# Editing a nanobody against ferrous iron transport protein A

The binder covers a patch of Corynebacterium ferrous iron transport protein A where a helix lies beside an exposed strand. Nonpolar side chains line the patch, with charged ones at its edges. Every structure here is a prediction, and every effect on binding is a computational judgement of that structure, with nothing measured.

Target sequence: MIAILAEMEKGQRGRLDGIDHDNVSPECYRRFSQLGFREGCSIEITHHTAGGGVVVRVGSSRYALDAHTARAMRLQV

Starting nanobody: QVQLQESGGGVVGPGGSLRLACAFSGRTDSLPMVAWFRQTPGEERDFVAAIYFGLNAASYGDFVEGRFTITRDNAKNTVNLQMNFLKPEDTADYYCAANSDNLRLDDLDYWGQGTQVTVSS

Structure prediction before any mutation:
């Protein structure tokens, strides 16, 4: 099942299926890959923030993503 | 190259707040990120937080537990670390650091001189 990161619930985990190219430039896509957001990486939702953002865990680090970015990421659940 | 200077350190009681600033200058037009680290005497530097320019994203070390927030002020060429609910174990020298060419959090190219944060009764 494919889910949009921004719509997932606290505690859910998925693997990155892709980042929406219509809303994210190729340069931004490459930079997210350098941070470890690569196809198949495990992503866990820790909580949502005001304004529609989300905090996720990827590897040993937590990342705060704004609402726009969170709507651009698709996960295989 | 890039120059970094920290400010805002000081002494505060437990549960208190401090706001650190990292002023950066030099060739900053392609700077991909700025990070904060901390170090206590005799220990290696611990990752605190990073802000990734152009991505609307920030990263935090596990010990932060939602207490700190990293932000960028583009008008002032500063990155700020808002530190809330401070504990004695947060006592350390705090350093800002940056890379010029990627987003890695190890072997960073540029470092500031540090600002001391002391949390004591």
């Amino acid at each position: 099942m494919i889910a949009i990161l921004a719509e997932m619930e606290k505690g859910q985990r998925g693997r990155l299926d892709g980042i929406d190219h219509d809303n994210v430039s190729p340069e931004c896509y490459r930079r997210f890959s350098q941070l470890g957001f690569r196809e198949g990486c495990s992503i866990e939702i820790t909580h949502h923030t005001a304004g529609g953002g989300v905090v996720v865990r990827v590897g040993s680090s937590r990342y705060a993503l704004d609402a726009h970015t969170a709507r651009a990421m698709r996960l295989q659940v | 190259q890039v120059q970094l200077q920290e400010s805002g350190g000081g002494v505060v009681g437990p549960g208190g707040s401090l706001r650190l600033a990292c002023a950066f200058s030099g060739r900053t037009d392609s700077l991909p990120m700025v990070a904060w680290f901390r170090q206590t005497p005799g220990e290696e530097r611990d990752f605190v937080a990073a802000i990734y320019f152009g991505l609307n994203a920030a990263s935090y070390g596990d010990f932060v537990e939602g207490r700190f927030t990293i932000t960028r002020d583009n008008a002032k060429n500063t990155v700020n670390l808002q530190m809330n609910f401070l504990k004695p174990e947060d006592t350390a020298d705090y350093y800002c650091a940056a890379n010029s060419d990627n987003l890695r959090l190890d072997d960073l190219d540029y470092w500031g001189q540090g600002t001391q944060v002391t949390v004591s009764s």

Numbering runs sequentially along each chain and follows no antibody scheme. The target's helix presents C28, R31, F32, Q34 and L35, while its strand runs from R62 to L65 and leads on to D66 and T69. The nanobody meets this surface mainly through CDR2, assisted by CDR3 and the framework. Each trial edits the working design, the best so far, and replaces it only if predicted to bind better.

## Trial 1

The edits are A to V at position 57 in CDR2 and L to D at position 103 in CDR3. The alanine only grazes target F32, A64 and L65, and the leucine lies against target R31 and L35.

The variant is predicted to bind better and becomes the working design. Its V57 packs against target F32, Y63 and L65, and its D103 forms a salt bridge with target R31, although binder Y52 loses contact with target Y63. Fuller nonpolar packing, the charge pair or both could explain the gain.

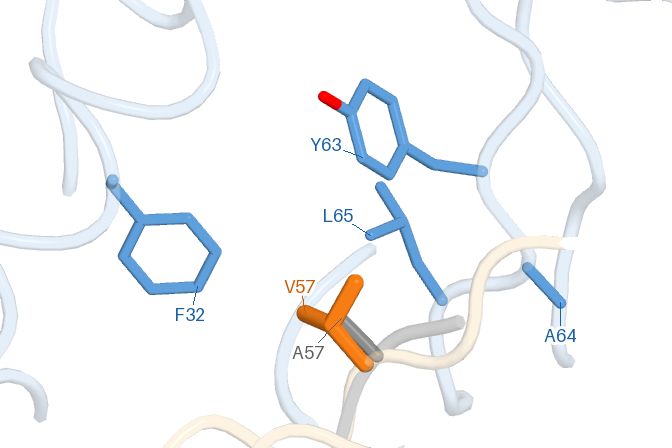
A to V at position 57 beside target F32, Y63, A64 and L65, with the old side chain gray, the new one orange and target residues blue. Only one of the repeated predictions is pictured each time, with dashes for its possible hydrogen bonds; the text follows the consensus of the predictions, so the two can differ.

## Trial 2

This trial combines A to S at position 58 in CDR2 with D to L at position 103. The alanine's backbone hydrogen-bonds to that of target A64, and the aspartate pairs with target R31.

The modelled interaction gets much weaker, with no reliable pose, so both edits are dropped. The contacts do not explain this well: serine can make the same backbone bond, and leucine occupied position 103 at the start.

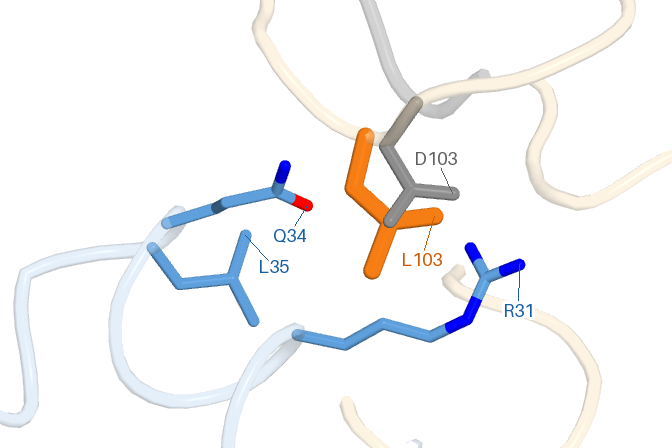
D to L at position 103, near target R31, Q34 and L35.

## Trial 3

CDR2 takes Y to D at position 52 and N to I at position 56. The tyrosine rests on target L35, while the asparagine touches and hydrogen-bonds to target D66.

The pair is predicted to diminish binding sharply, leaving the nanobody's placement uncertain. Aspartate may be a poor neighbour for leucine, and isoleucine cannot form a side-chain hydrogen bond.

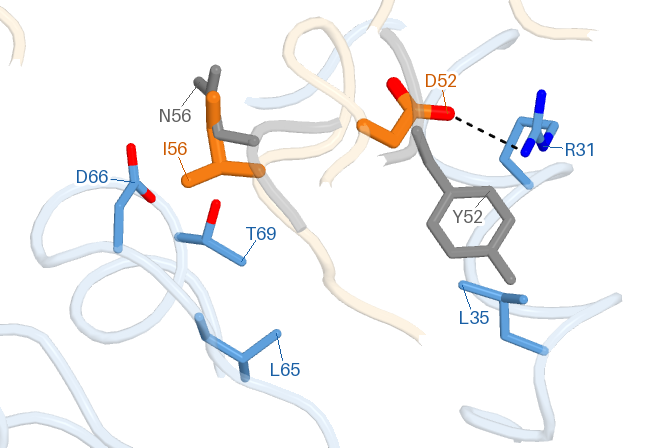
N to I at position 56 and Y to D at position 52, with target R31, L35, L65, D66 and T69.

## Trial 4

The edits are Y to M at position 52 and S to M at position 59, replacing CDR2 residues that touch target L35 and Y63 respectively.

This variant is predicted to bind far worse, and no dependable complex emerges. Flexible methionine may substitute poorly for a flat ring, or be too long for the serine's place.

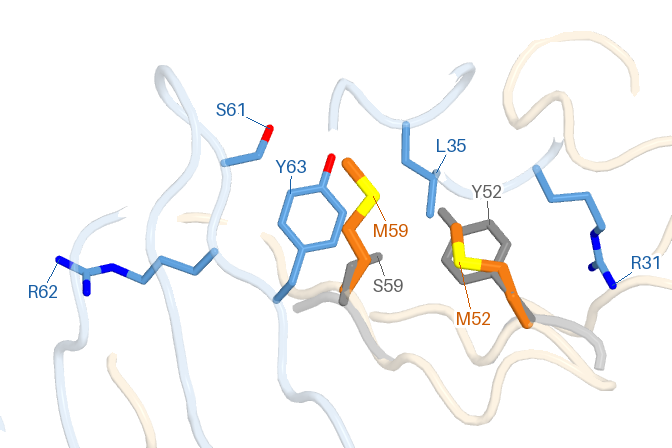
S to M at position 59 and Y to M at position 52, among target R31, L35, S61, R62 and Y63.

## Trial 5

Here L to E at position 55 accompanies A to F at position 58. The CDR2 leucine nestles against target C28, R31 and F32, and the alanine bonds to the backbone of target A64.

Predicted binding falls steeply, and the pose becomes unreliable. Glutamate would bring charge into a largely nonpolar contact, while a rigid ring might disturb the backbone pairing.

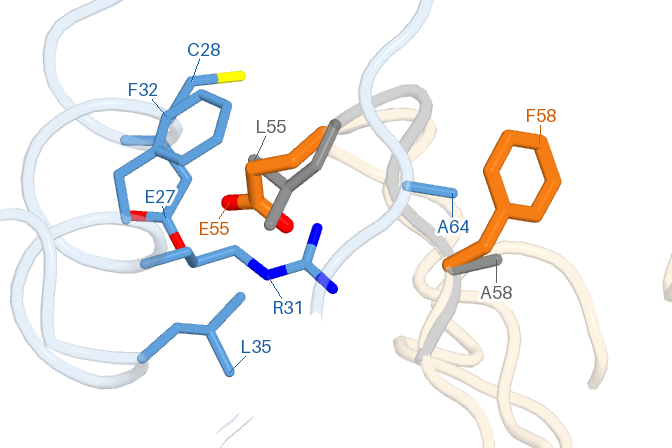
L to E at position 55 and A to F at position 58, overlaid on the earlier pose with target E27, C28, R31, F32, L35 and A64.

## Trial 6

The edits are N to S at position 56, whose asparagine hydrogen-bonds to target D66, and S to F at position 59, whose serine touches target Y63.

The modelled interaction becomes far weaker, without a settled binding geometry. Serine may not reproduce the asparagine's bond, or phenylalanine may crowd the target's strand.

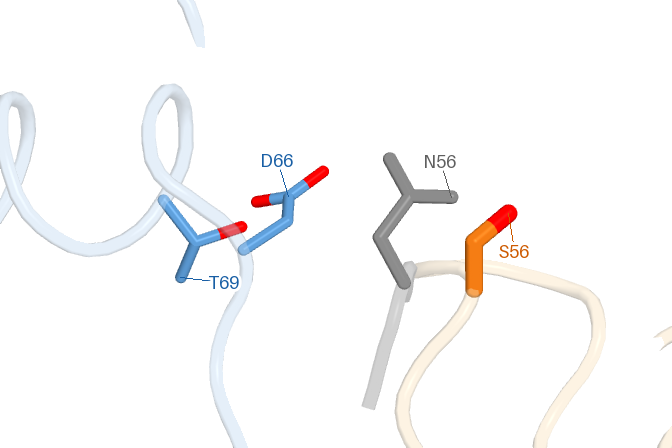
N to S at position 56, overlaid on the earlier pose near target D66 and T69.

## Trial 7

This trial pairs F to Y at position 53 in CDR2 with N to T at position 56. The phenylalanine's backbone hydrogen-bonds to target R31, and the asparagine engages target D66.

Together they are predicted to diminish binding greatly, and no trustworthy pose results. Tyrosine could keep a backbone bond, so one possibility is that threonine, branched close to the backbone, strains the loop. The edits are not tested apart.

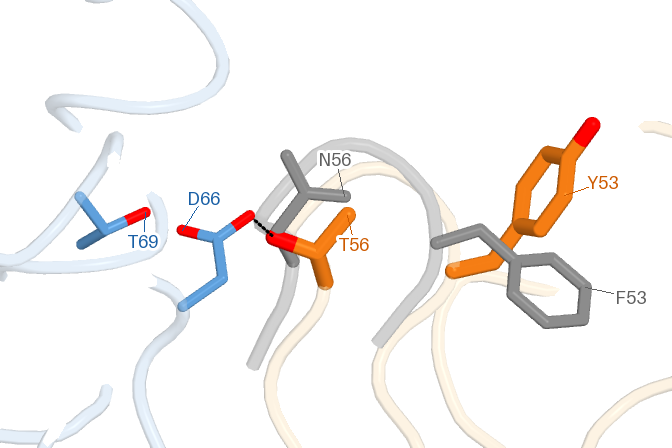
N to T at position 56 and F to Y at position 53, with target D66 and T69.

## Trial 8

The edits are P to A at position 32 in CDR1 and D to Q at position 103. Both old residues engage target R31, the proline by a backbone hydrogen bond and the aspartate by a salt bridge.

The variant is predicted to bind much worse and cannot be placed with confidence. Glutamine offers neither aspartate's charge nor leucine's nonpolar surface, and alanine may loosen CDR1.

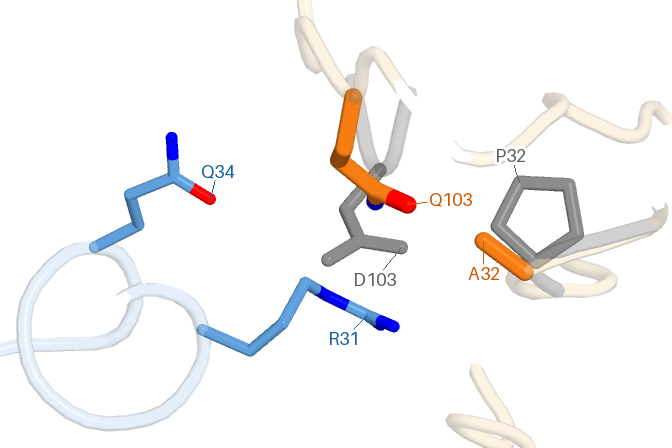
D to Q at position 103 and P to A at position 32, beside target R31 and Q34.

## Trial 9

Next come Y to I at position 52 and S to Y at position 59, where the existing side chains contact target L35 and Y63 respectively.

The modelled interaction weakens severely, leaving the pose in doubt. As in trial 4, a ring is removed and a small residue enlarged, so the two possible costs remain entangled.

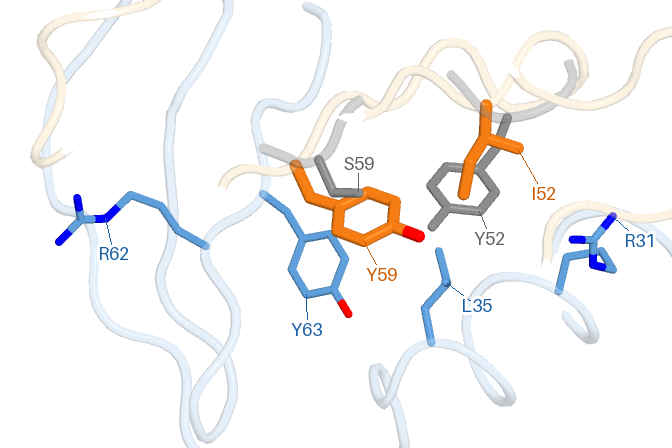
S to Y at position 59 and Y to I at position 52, with target R31, L35, R62 and Y63.

## Trial 10

The edits are L to Q at position 55 and V to L at position 57. The original leucine contacts target C28, R31 and F32, and the valine contacts target F32, Y63 and L65.

A large loss of binding is predicted, with no convincing pose. Glutamine's polar amide may suit the helix poorly, or leucine may overfill the space that valine occupies.

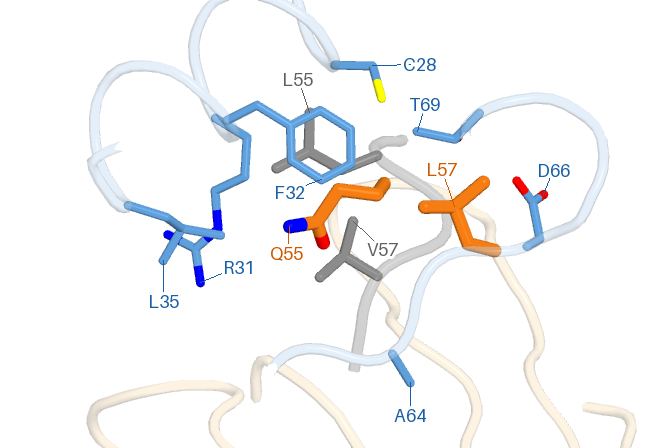
L to Q at position 55 and V to L at position 57, among target C28, R31, F32, L35, A64, D66 and T69.

## Trial 11

This trial joins G to E at position 54 in CDR2 with D to L at position 103. The glycine has no consistent target contact, whereas the aspartate pairs with target R31.

The variant is predicted to bind far worse, and its orientation is unresolved. The salt bridge is no longer possible, but glycine could also matter by letting CDR2 turn tightly.

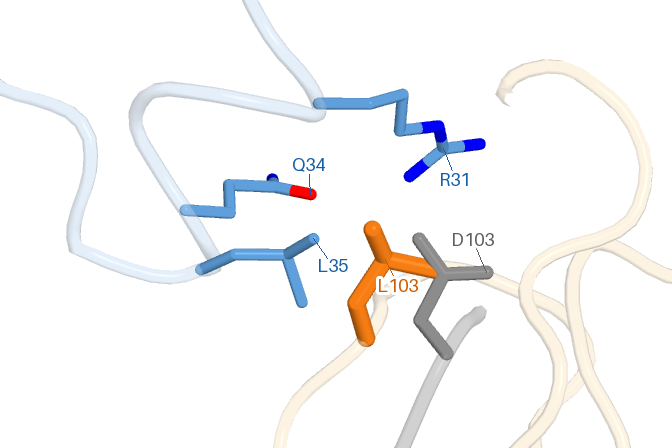
D to L at position 103, alongside target R31, Q34 and L35.

## Trial 12

The edits are Y to K at position 52, which lies against target L35, and G to F at position 54, which makes no lasting contact.

These edits are predicted to diminish binding heavily, and no credible complex forms. Lysine may put positive charge too near target R31, while phenylalanine could restrict the loop's turn.

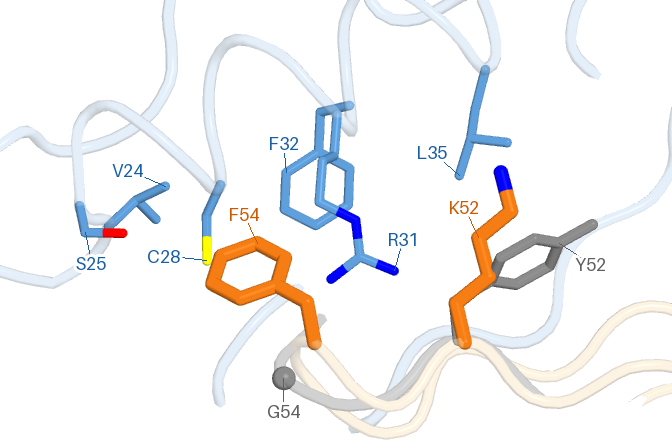
G to F at position 54 and Y to K at position 52, overlaid on the earlier pose with target V24, S25, C28, R31, F32 and L35.

## Trial 13

Here P to T at position 32 joins A to S at position 58. The old residues hydrogen-bond through their backbones to target R31 and A64 respectively.

Predicted binding is essentially unchanged, and the working design stays. Both bonds survive, plausibly because neither needs a particular side chain. Serine at position 58 is therefore tolerable here, and seems insufficient by itself to explain trial 2.

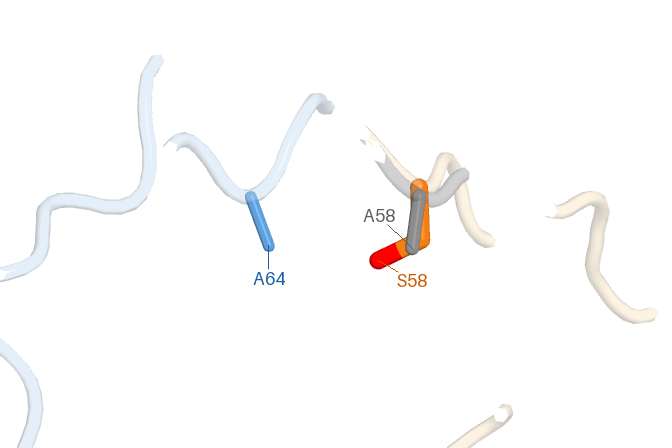
A to S at position 58, next to target A64.

## Trial 14

The edits are L to I at position 31 in CDR1 and N to G at position 56. The leucine has no regular target contact, and the asparagine touches and hydrogen-bonds to target D66.

The modelled interaction gets stronger, and both edits enter the working design. Binder I31 still makes no steady contact, but G56 now hydrogen-bonds to target D66 backbone to backbone. Glycine and asparagine both tolerate backbone angles that are awkward for isoleucine, serine and threonine, which would fit the earlier trials. An indirect contribution from the isoleucine remains possible.

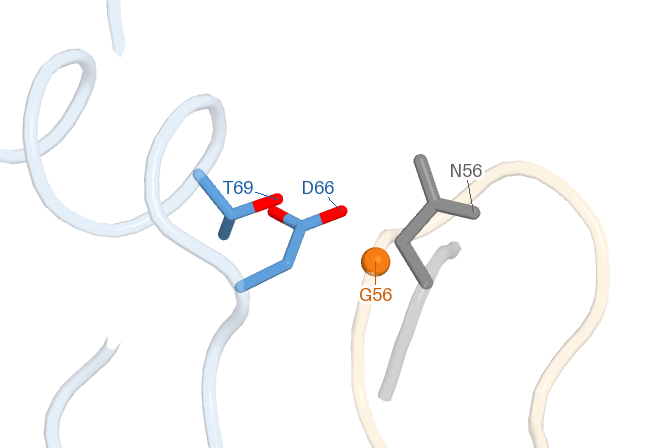
N to G at position 56, near target D66 and T69.

## Trial 15

This trial combines A to M at position 58 with D to L at position 103. The alanine pairs with the backbone of target A64, and the aspartate forms the salt bridge to target R31.

The combination is predicted to boost binding and is carried forward. Binder M58 keeps the backbone bond and adds packing on target A64. Binder L103 lies against target R31 and L35, and V57 also reaches target L35, while binder P32 and F53 lose their backbone bonds to target R31. Added nonpolar contact may outweigh the lost polar bonds. The same leucine edit appeared in trials 2 and 11, so its value probably depends on the accompanying residues.

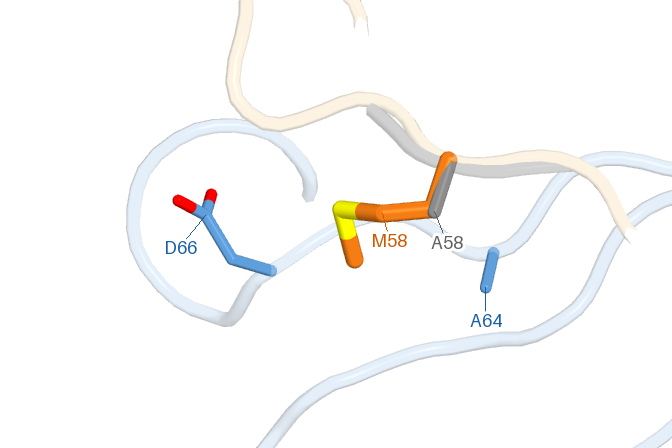
A to M at position 58, with target A64 and D66.

## Trial 16

The edits are S to F at position 30 in CDR1 and L to S at position 55. The original serine just brushes target R31. The leucine packs against target C28, R31 and F32, and its backbone now hydrogen-bonds to target T69.

The variant is predicted to bind much worse, with no secure pose, and is set aside. A small polar residue probably leaves the helix poorly covered, though the new ring could also interfere.

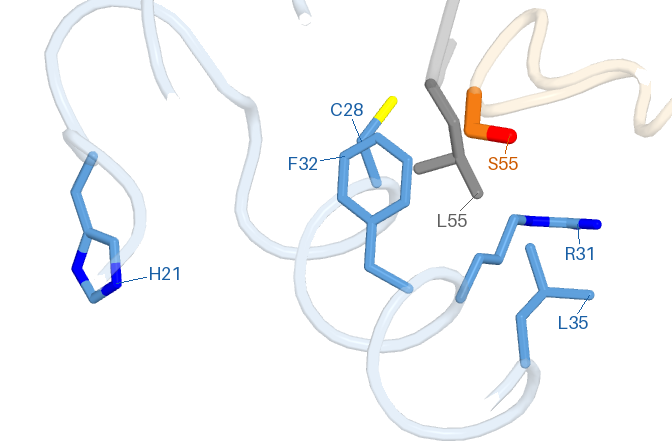
L to S at position 55, among target H21, C28, R31, F32 and L35.

## Trial 17

The edits are G to E at position 56 and V to Y at position 57. The glycine bonds to the backbone of target D66, and the valine sits against target L35, Y63 and L65.

The modelled interaction gets far weaker and the pose is uncertain, so neither edit is kept. Glutamate may stiffen the turn and repel target D66, while tyrosine may be too large for the valine's site.

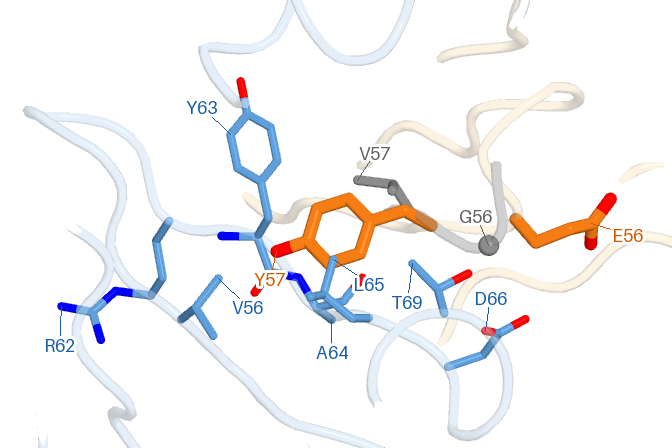
V to Y at position 57 and G to E at position 56, overlaid on the earlier pose with target V56, R62, Y63, A64, L65, D66 and T69.

## The final design and the target's preferences

The best design is that of trial 15, which has a confidently modelled interface and is predicted to bind far better than the starting nanobody. It carries I31, G56, V57 and M58, with position 103 back at leucine.

Final nanobody: QVQLQESGGGVVGPGGSLRLACAFSGRTDSIPMVAWFRQTPGEERDFVAAIYFGLGVMSYGDFVEGRFTITRDNAKNTVNLQMNFLKPEDTADYYCAANSDNLRLDDLDYWGQGTQVTVSS

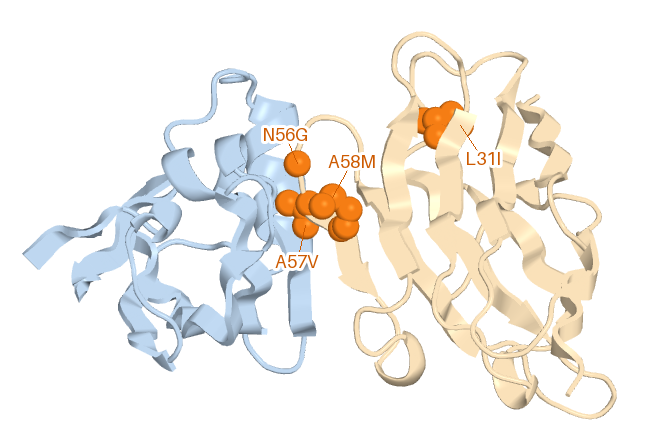
The final complex, with the target pale blue, the binder pale orange and side chains that differ from the start as orange spheres.

The predictions favor a CDR2 that pairs with the target's backbone while covering the neighbouring nonpolar surface. Binder G56 and M58 supply the backbone bonds to target D66 and A64, with methionine adding packing. Binder L55 covers target C28, R31 and F32, compact V57 fits among target L35, Y63 and L65, aromatic Y52 rests on target L35, and small S59 meets target Y63. At binder position 103, either aspartate or leucine can engage target R31, depending on context.

Because edits always come in pairs, the cautions for individual binder positions are provisional. The predictions favor keeping tyrosine at 52 and glycine at 54, and avoiding polar replacements at 55, residues other than glycine or asparagine at 56, side chains larger than valine at 57, a rigid ring at 58 and bulk at 59.